# Side-chain swaps in an antibody against a Leptospira acyltransferase domain protein

A helix-borne glutamate marked the binding site on this target, a phosphatidylcholine–retinol O-acyltransferase domain protein from Leptospira. Nearby lay a hydrophobic patch bordered by largely polar loops. The binder was an antibody Fv.

Target sequence: MEDLKYKFQQTRISGYVLKRSKGYFITHTGIFIGADESGTLWVAESQISDGVRFITLEDFCQGQKFTAEAPSLPQTEVVNRAISKIGIPYNPFYSNCQHFTNWAAHNKVESPDLQFLCALSLIGLALVLKNNQRKY

Starting design: VH: QVQLVQSGAEVKKPGASVKVSCKAFGYTFTIGGMHWVRQAPGQGLEWVGWISLSSGITNYAQKFQGRVTMTRDTSISTAYMELSRLRSDDTAVYYCARYNTGGVKKQIWGQGTMVTVSS VL: DIQMTQSPSSVSASVGDRVTIACRASESILVFLNWYQQRPGKAPQLLIYAAEFLQSGVPSRFSGSGSGTDFTLTINSLQPEDFATYYCQQLFSPERTFGGGTKLEIK

Computed backbone of the complex, before any changes:
Amino acid sequence: MEDLKYKFQQTRISGYVLKRSKGYFITHTGIFIGADESGTLWVAESQISDGVRFITLEDFCQGQKFTAEAPSLPQTEVVNRAISKIGIPYNPFYSNCQHFTNWAAHNKVESPDLQFLCALSLIGLALVLKNNQRKY
Amino acid sequence: QVQLVQSGAEVKKPGASVKVSCKAFGYTFTIGGMHWVRQAPGQGLEWVGWISLSSGITNYAQKFQGRVTMTRDTSISTAYMELSRLRSDDTAVYYCARYNTGGVKKQIWGQGTMVTVSS
Amino acid sequence: DIQMTQSPSSVSASVGDRVTIACRASESILVFLNWYQQRPGKAPQLLIYAAEFLQSGVPSRFSGSGSGTDFTLTINSLQPEDFATYYCQQLFSPERTFGGGTKLEIK
Repeated sequence: MEDLKYKFQQTRISGYVLKRSKGYFITHTGIFIGADESGTLWVAESQISDGVRFITLEDFCQGQKFTAEAPSLPQTEVVNRAISKIGIPYNPFYSNCQHFTNWAAHNKVESPDLQFLCALSLIGLALVLKNNQRKY
Repeated sequence: QVQLVQSGAEVKKPGASVKVSCKAFGYTFTIGGMHWVRQAPGQGLEWVGWISLSSGITNYAQKFQGRVTMTRDTSISTAYMELSRLRSDDTAVYYCARYNTGGVKKQIWGQGTMVTVSS
Repeated sequence: DIQMTQSPSSVSASVGDRVTIACRASESILVFLNWYQQRPGKAPQLLIYAAEFLQSGVPSRFSGSGSGTDFTLTINSLQPEDFATYYCQQLFSPERTFGGGTKLEIK
């Protein structure tokens, strides 16, 4: 059993949702876990090739600005929920990074970026259909 | 033993460029990033920039934007910082440092490279 | 960028004293702050990471506290080897700025 390969030191912001831009209206998110005994800061994220995994804060940020938002669930519970999903595969429609973090931090399985892109597509379709009705 | 060994001291004239090397020993080079920090004589620490050792993505302090270039050569475990259009106020000790890397139990700093800019 | 202000710029103290050094950020950096010790002629060494955790090998007389904008480094029962310059550094924004430093001198 390797349920916690690292003993994590919990900070005042362990369980917070970290966000950085991925470009083109896409936000990449992760759960801040805490520090290990070597001083490394760790994040749990859902990522295309590895699914839900641990990644260092430096590698999560890739030299970009990030923000941190408090969870609605208790911070220790959020951390435990995030860790329990290590290894779950990525799916852009049902289990992307935002689905993972919103579930862990808020108990809501949703992706605001996917919802926004779907809404834009529906608006575009509606405008095309309205334009075609004018031709009759 | 885990260490960072930097190139030797340099004396340069204003307007020239300097390239400082930082070679890593005893750990996996490509995990995490390399930070560059300088310290003018009798002054405090000043962050110059950072490079991801795996991807090569860089981030520089605004003060150095346009004059500094950070690179790395993963085949010889070496990071580089090049500073161009040198001026006398660039006289400083330049350090490389590894922050928060997996498998390394503590933060590691190079011994420093003195760069002196004088006419 | 985020400005880091250290105070005091220097402090004179005796072996056995308790010393507190302050660091203030111009905007919230959450807990992403490191403390360093630098002895004359040496590279800096990490003391405290994530505002409050001791780096391996650092004596327990060192402690860090704070979050948001206000942080402190405390040294209980100063030892002769603790007379050095101390720096804070924020790691929240991409430009990882240092404080101006605090020189701790023997009284």

All structures and effects on binding here were a prediction model's presumably reasonable guesses, and none was measured.

The prefixes H: and L: mark the binder's heavy and light chains, each numbered sequentially, and target residues carry no prefix. At the start, H:H35 and the backbone of H:G33 hydrogen-bonded to the glutamate, E58, while the light chain covered the hydrophobic patch. Each round made one swap in the template, meaning the best design so far.

## Round 1: L:F32→W

L:F32, in CDR-L1, lay against the target's I13, F32, L41, L57 and F66. Owing to its replacement by tryptophan, the predicted complex weakened greatly. No reliable binding pose emerged, so the new contacts were unknown. The larger double ring may have been too bulky for this hydrophobic patch.

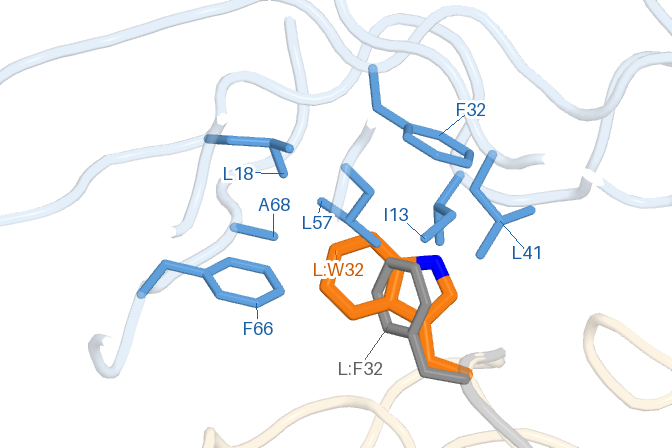
L:F32→W, with the old side chain in gray, the new one in orange, and target residues including I13, F32, L41, L57 and F66 in blue. In every panel, a dashed line is a polar contact in that particular model; the text counts only contacts that most of the models share.

## Round 2: L:P94→A

Consider L:P94→A, which replaced a CDR-L3 proline resting on the target loop at Q64 and K65. Predicted binding worsened sharply, and the antibody could no longer be placed with confidence. Proline restricts its own backbone, so alanine may have loosened CDR-L3 as well as removing contact surface.

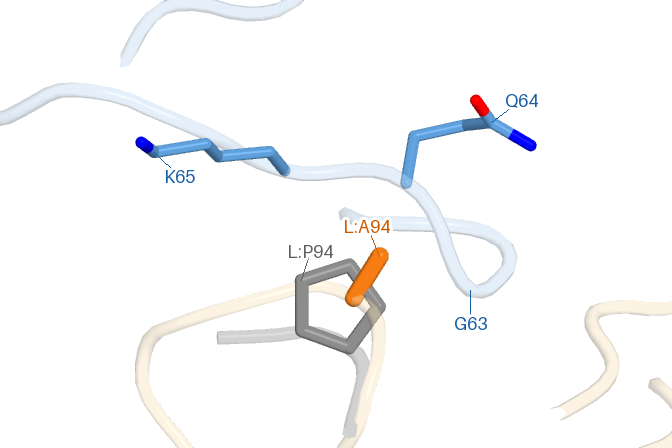
L:P94→A beside target residues G63, Q64 and K65.

## Round 3: L:F53→Q

Glutamine replaced L:F53, a CDR-L2 residue whose ring covered Q9 and T11. This variant's predicted affinity sank far below the template's, and its position on the target was uncertain. Although Q9 and T11 are polar, both have carbon surfaces, which a flat ring probably covered better than a flexible amide side chain could.

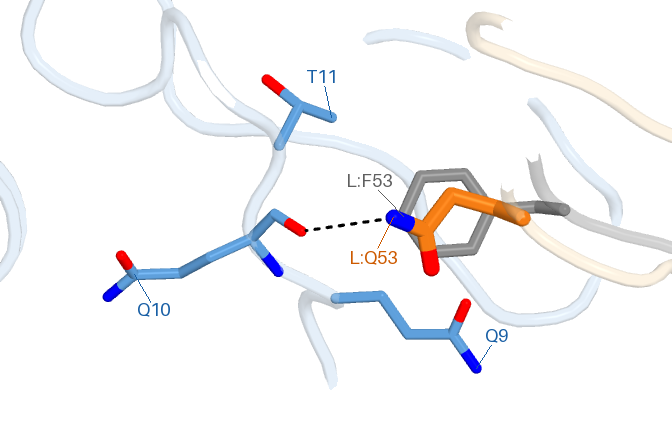
L:F53→Q with target residues Q9, Q10 and T11.

## Round 4: L:F53→I

The same ring over Q9 and T11 was next exchanged for isoleucine. Against the template, the predicted outcome was a loss. L:I53 still met Q9 but no longer reached T11. Elsewhere, L:E52 gained a salt bridge with R12, while H:W50 left Q62 and G63. A smaller hydrophobic group apparently did only part of the ring's job.

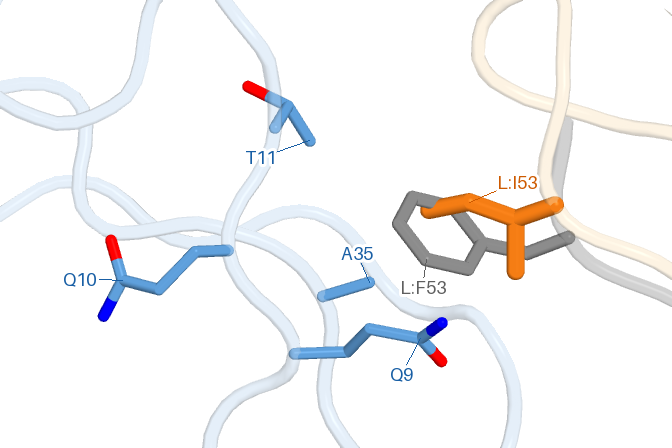
L:F53→I with target residues Q9, Q10, T11 and A35.

## Round 5: L:F53→T

Threonine then took the place of L:F53 opposite Q9 and T11. Owing to this swap, the modelled complex weakened severely, leaving no dependable pose. Threonine branches like isoleucine but is shorter and more polar. Together, the swaps here suggested that the position needed a broad nonpolar surface.

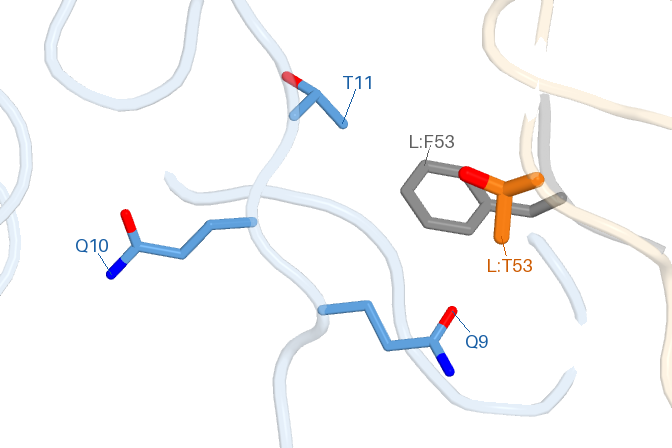
L:F53→T near target residues Q9, Q10 and T11.

## Round 6: L:F92→I

Consider L:F92→I, which altered a CDR-L3 residue that leaned on F66. It worsened predicted binding. Isoleucine kept contact with F66, salt bridges formed from L:E27 to K65 and from L:E52 to R12, and L:S93 met K65. However, L:Y49 lost its hydrogen bond to the D36 backbone. The added contacts seemingly could not make up for losing that bond and the pairing of aromatic rings.

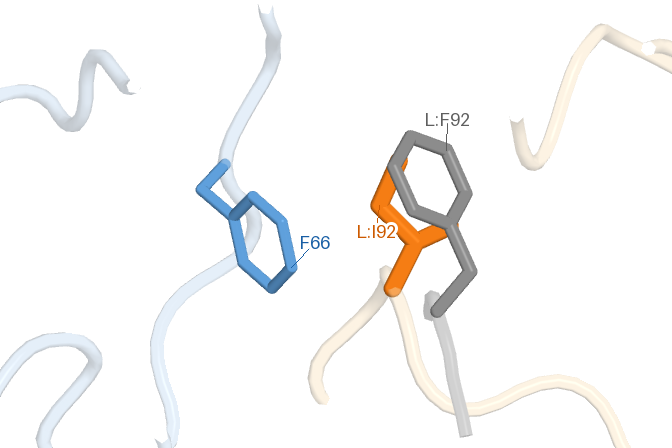
L:F92→I beside target residue F66.

## Round 7: L:F92→L

Leucine, which branches farther from the backbone, was also tried in place of the ring against F66. The L:F92→L variant's computed affinity fell below the template's. Leucine still touched F66, and no other contacts changed. Since both aliphatic replacements fell short, F66 probably favored an aromatic partner over hydrophobic contact alone.

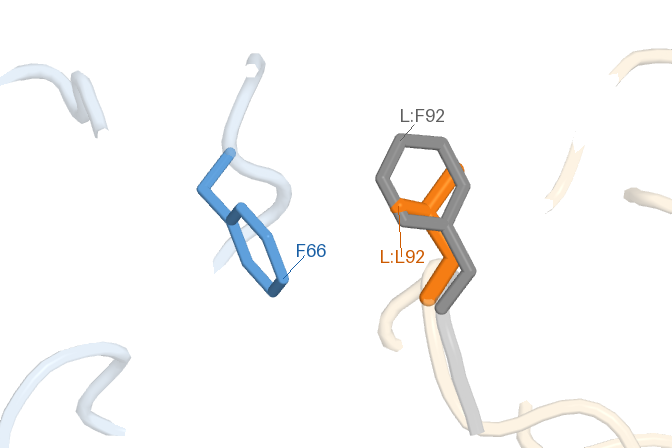
L:F92→L beside target residue F66.

## Round 8: L:P94→I

Isoleucine replaced the proline lying against Q64 and K65. Relative to the template, the predicted result was a large loss, with no trustworthy pose to inspect. A bulky side chain had fared as poorly as a small one, suggesting that proline's shape and backbone constraint mattered more than its volume.

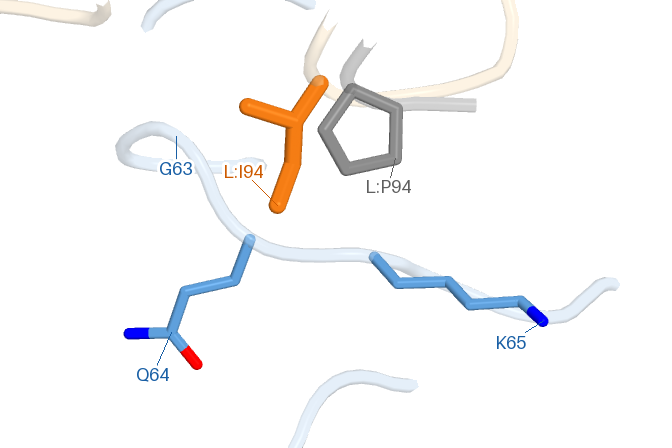
L:P94→I with target residues G63, Q64 and K65.

## Round 9: L:E52→T

L:E52, in CDR-L2, only grazed T11. With threonine in its place, the predicted complex stayed about as strong as before, and the template was kept. L:T52 made no lasting target contact. L:S67 settled against R12, while L:Y49 lost its contact with A35 and its bond to the D36 backbone. These shifts may have cancelled, and the glutamate itself probably contributed little.

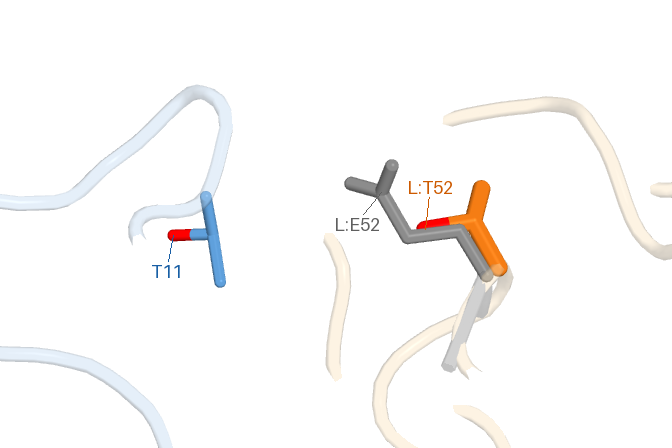
L:E52→T near target residue T11.

## Round 10: L:F32→V

Consider L:F32→V, which shortened the side chain nestled among the target's I13, F32, L41, L57 and F66. Predicted binding became much worse, and no convincing arrangement of the complex was found. Valine probably left the patch underfilled where tryptophan had crowded it, implying a close fit to phenylalanine.

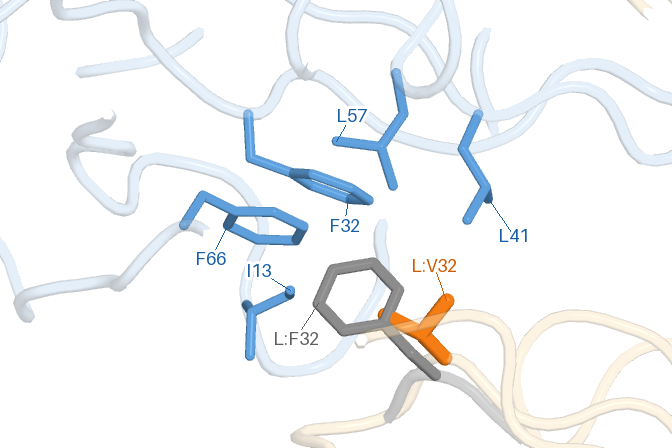
L:F32→V among target residues I13, F32, L41, L57 and F66.

## Round 11: L:S93→D

Aspartate replaced L:S93, which sat between L:F92 and L:P94 in CDR-L3 without consistently touching the target. The variant's predicted affinity rose above the template's, and it became the new template. L:D93 formed a salt bridge with K65. The likely benefit was a negative charge placed beside the lysine at no cost to the neighboring contacts.

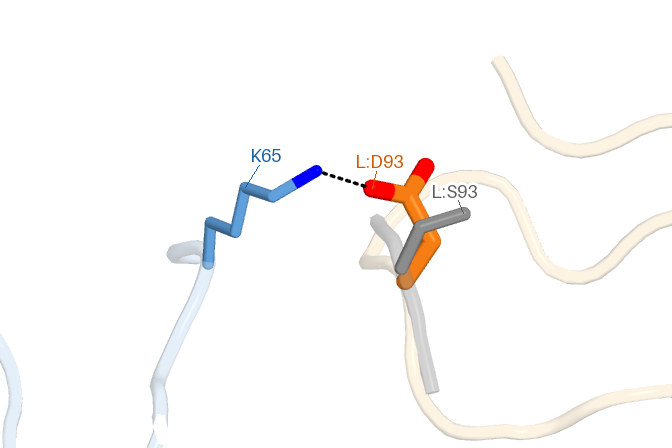
L:S93→D beside target residue K65.

## Round 12: L:V31→I

In the template now carrying L:D93, L:V31 of CDR-L1 touched T11 and I13. The predicted outcome of lengthening it to isoleucine was a gain, and the swap was carried forward. L:I31 touched the same residues, while L:L30 lost contact with I13. The extra carbon may have fitted this target loop more snugly, though the contacts alone did not explain the gain.

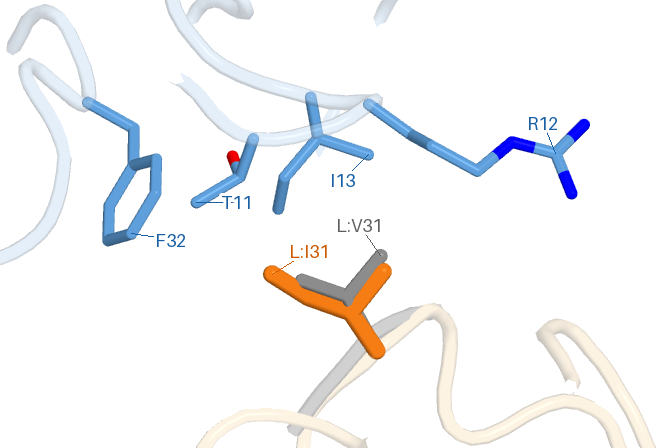
L:V31→I with target residues T11, R12, I13 and F32.

## Round 13: H:I57→V

H:I57, in CDR-H2, rested against Q62. After it was trimmed to valine, the modelled complex held about as well as before, and the template remained unchanged. H:V57 merely brushed Q62, suggesting that close packing from this position added little.

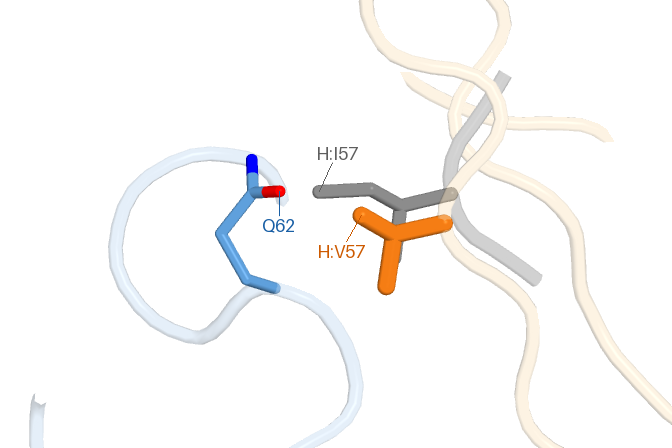
H:I57→V near target residue Q62.

## Round 14: H:K105→R

Consider H:K105→R, which kept the positive charge on a CDR-H3 residue touching S38. It left predicted binding about level and was not adopted. Arginine lay against Y6 and E37 instead. H:H35 gained packing with E58 and L:Y49 with A35, and H:S52 hydrogen-bonded to D59. Meanwhile, H:W50 parted from G63, and H:N100 from G39 and the S38 backbone. The interface apparently traded contacts of similar worth.

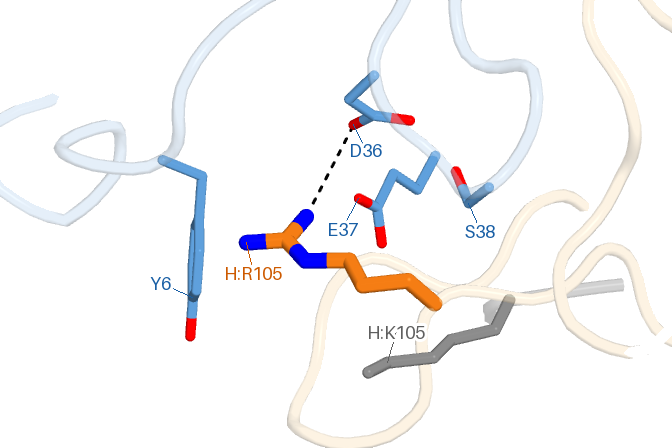
H:K105→R with target residues Y6, D36, E37 and S38.

## Round 15: L:P94→A

Alanine again replaced L:P94, now in a template containing L:D93 and L:I31, where the proline touched G63, Q64 and K65. Owing to the swap, the predicted complex weakened, so proline stayed. This time a pose survived, with L:A94 touching only Q64. L:E27 gained a salt bridge with K65, and H:I57 lost contact with Q62. The adopted swaps may have cushioned the loss, but proline still seemed to fit this loop better.

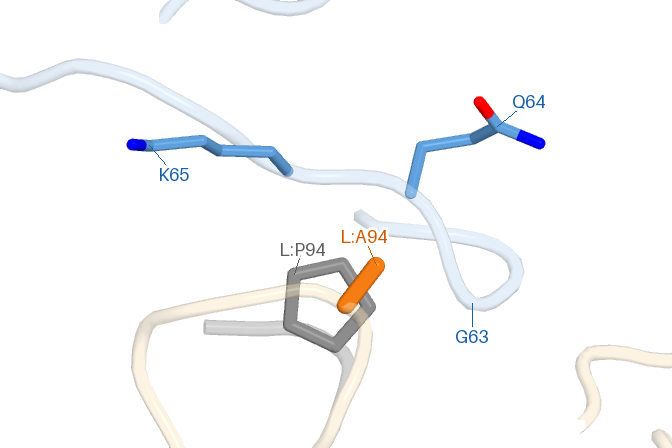
L:P94→A alongside target residues G63, Q64 and K65.

## Round 16: H:V104→T

Threonine replaced H:V104, a CDR-H3 residue in glancing contact with S38. Compared with the template, the predicted outcome was a gain, and the swap was kept. H:T104 still only skimmed S38. L:Y49 gained packing against Q9 and A35 and a hydrogen bond to the D36 backbone, while H:N100 lost its contacts with G39 and the S38 backbone. Threonine's own contacts did not explain the result; exchanging a methyl for a hydroxyl may have subtly reseated the loop.

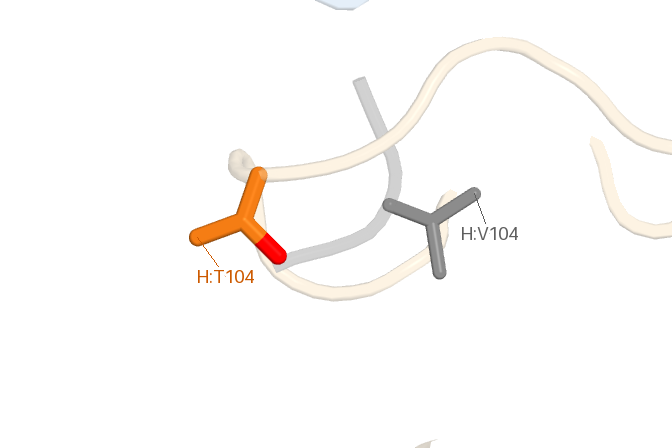
H:V104→T, with the old binder overlaid on the new pose and no target residue near enough to draw.

## The final design: L:S93→D/L:V31→I/H:V104→T

The best design combined these three swaps. It was predicted to bind far better than the starting antibody, and its interface was modelled with confidence.

Final sequence: VH: QVQLVQSGAEVKKPGASVKVSCKAFGYTFTIGGMHWVRQAPGQGLEWVGWISLSSGITNYAQKFQGRVTMTRDTSISTAYMELSRLRSDDTAVYYCARYNTGGTKKQIWGQGTMVTVSS VL: DIQMTQSPSSVSASVGDRVTIACRASESILIFLNWYQQRPGKAPQLLIYAAEFLQSGVPSRFSGSGSGTDFTLTINSLQPEDFATYYCQQLFDPERTFGGGTKLEIK

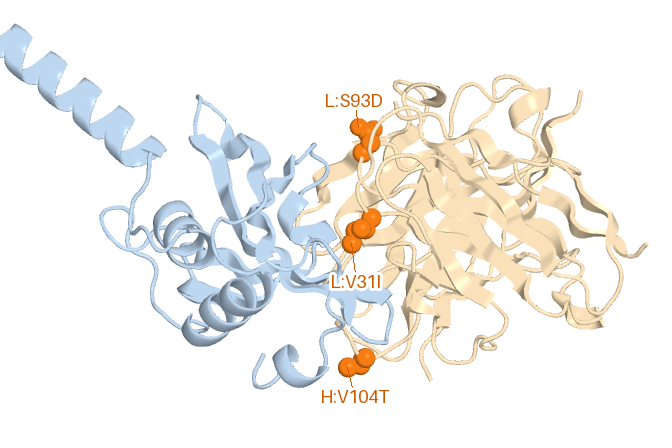
The whole final complex, with the target in pale blue, the binder in pale orange, and side chains that differ from the start as orange spheres.

## What this target wanted from a binder

The predictions favored three light-chain phenylalanines: L:F32 on the hydrophobic patch, L:F53 over Q9 and T11, and L:F92 against F66. Along the target loop from G63 to K65, they favored the rigid L:P94 beside a negative charge, L:D93. They also preferred isoleucine to valine at L:31, near T11 and I13, and threonine to valine at H:104, for less clear reasons.

In the final model, E58 was held by hydrogen bonds from H:H35, H:N100 and the H:G33 backbone, with H:W50 packed alongside. The framework residue L:Y49 bonded to Q9 and the D36 backbone. These binder residues were never swapped, so their importance was inferred from structure alone. L:52, H:57 and H:105 each tolerated the one alternative tried.

The predictions argued against enlarging or shrinking L:F32, replacing L:P94, or exchanging L:F53 or L:F92 for aliphatic side chains, and polar replacements at L:53 were costlier still. They favored keeping these rings intact and refining the charge and packing next to them.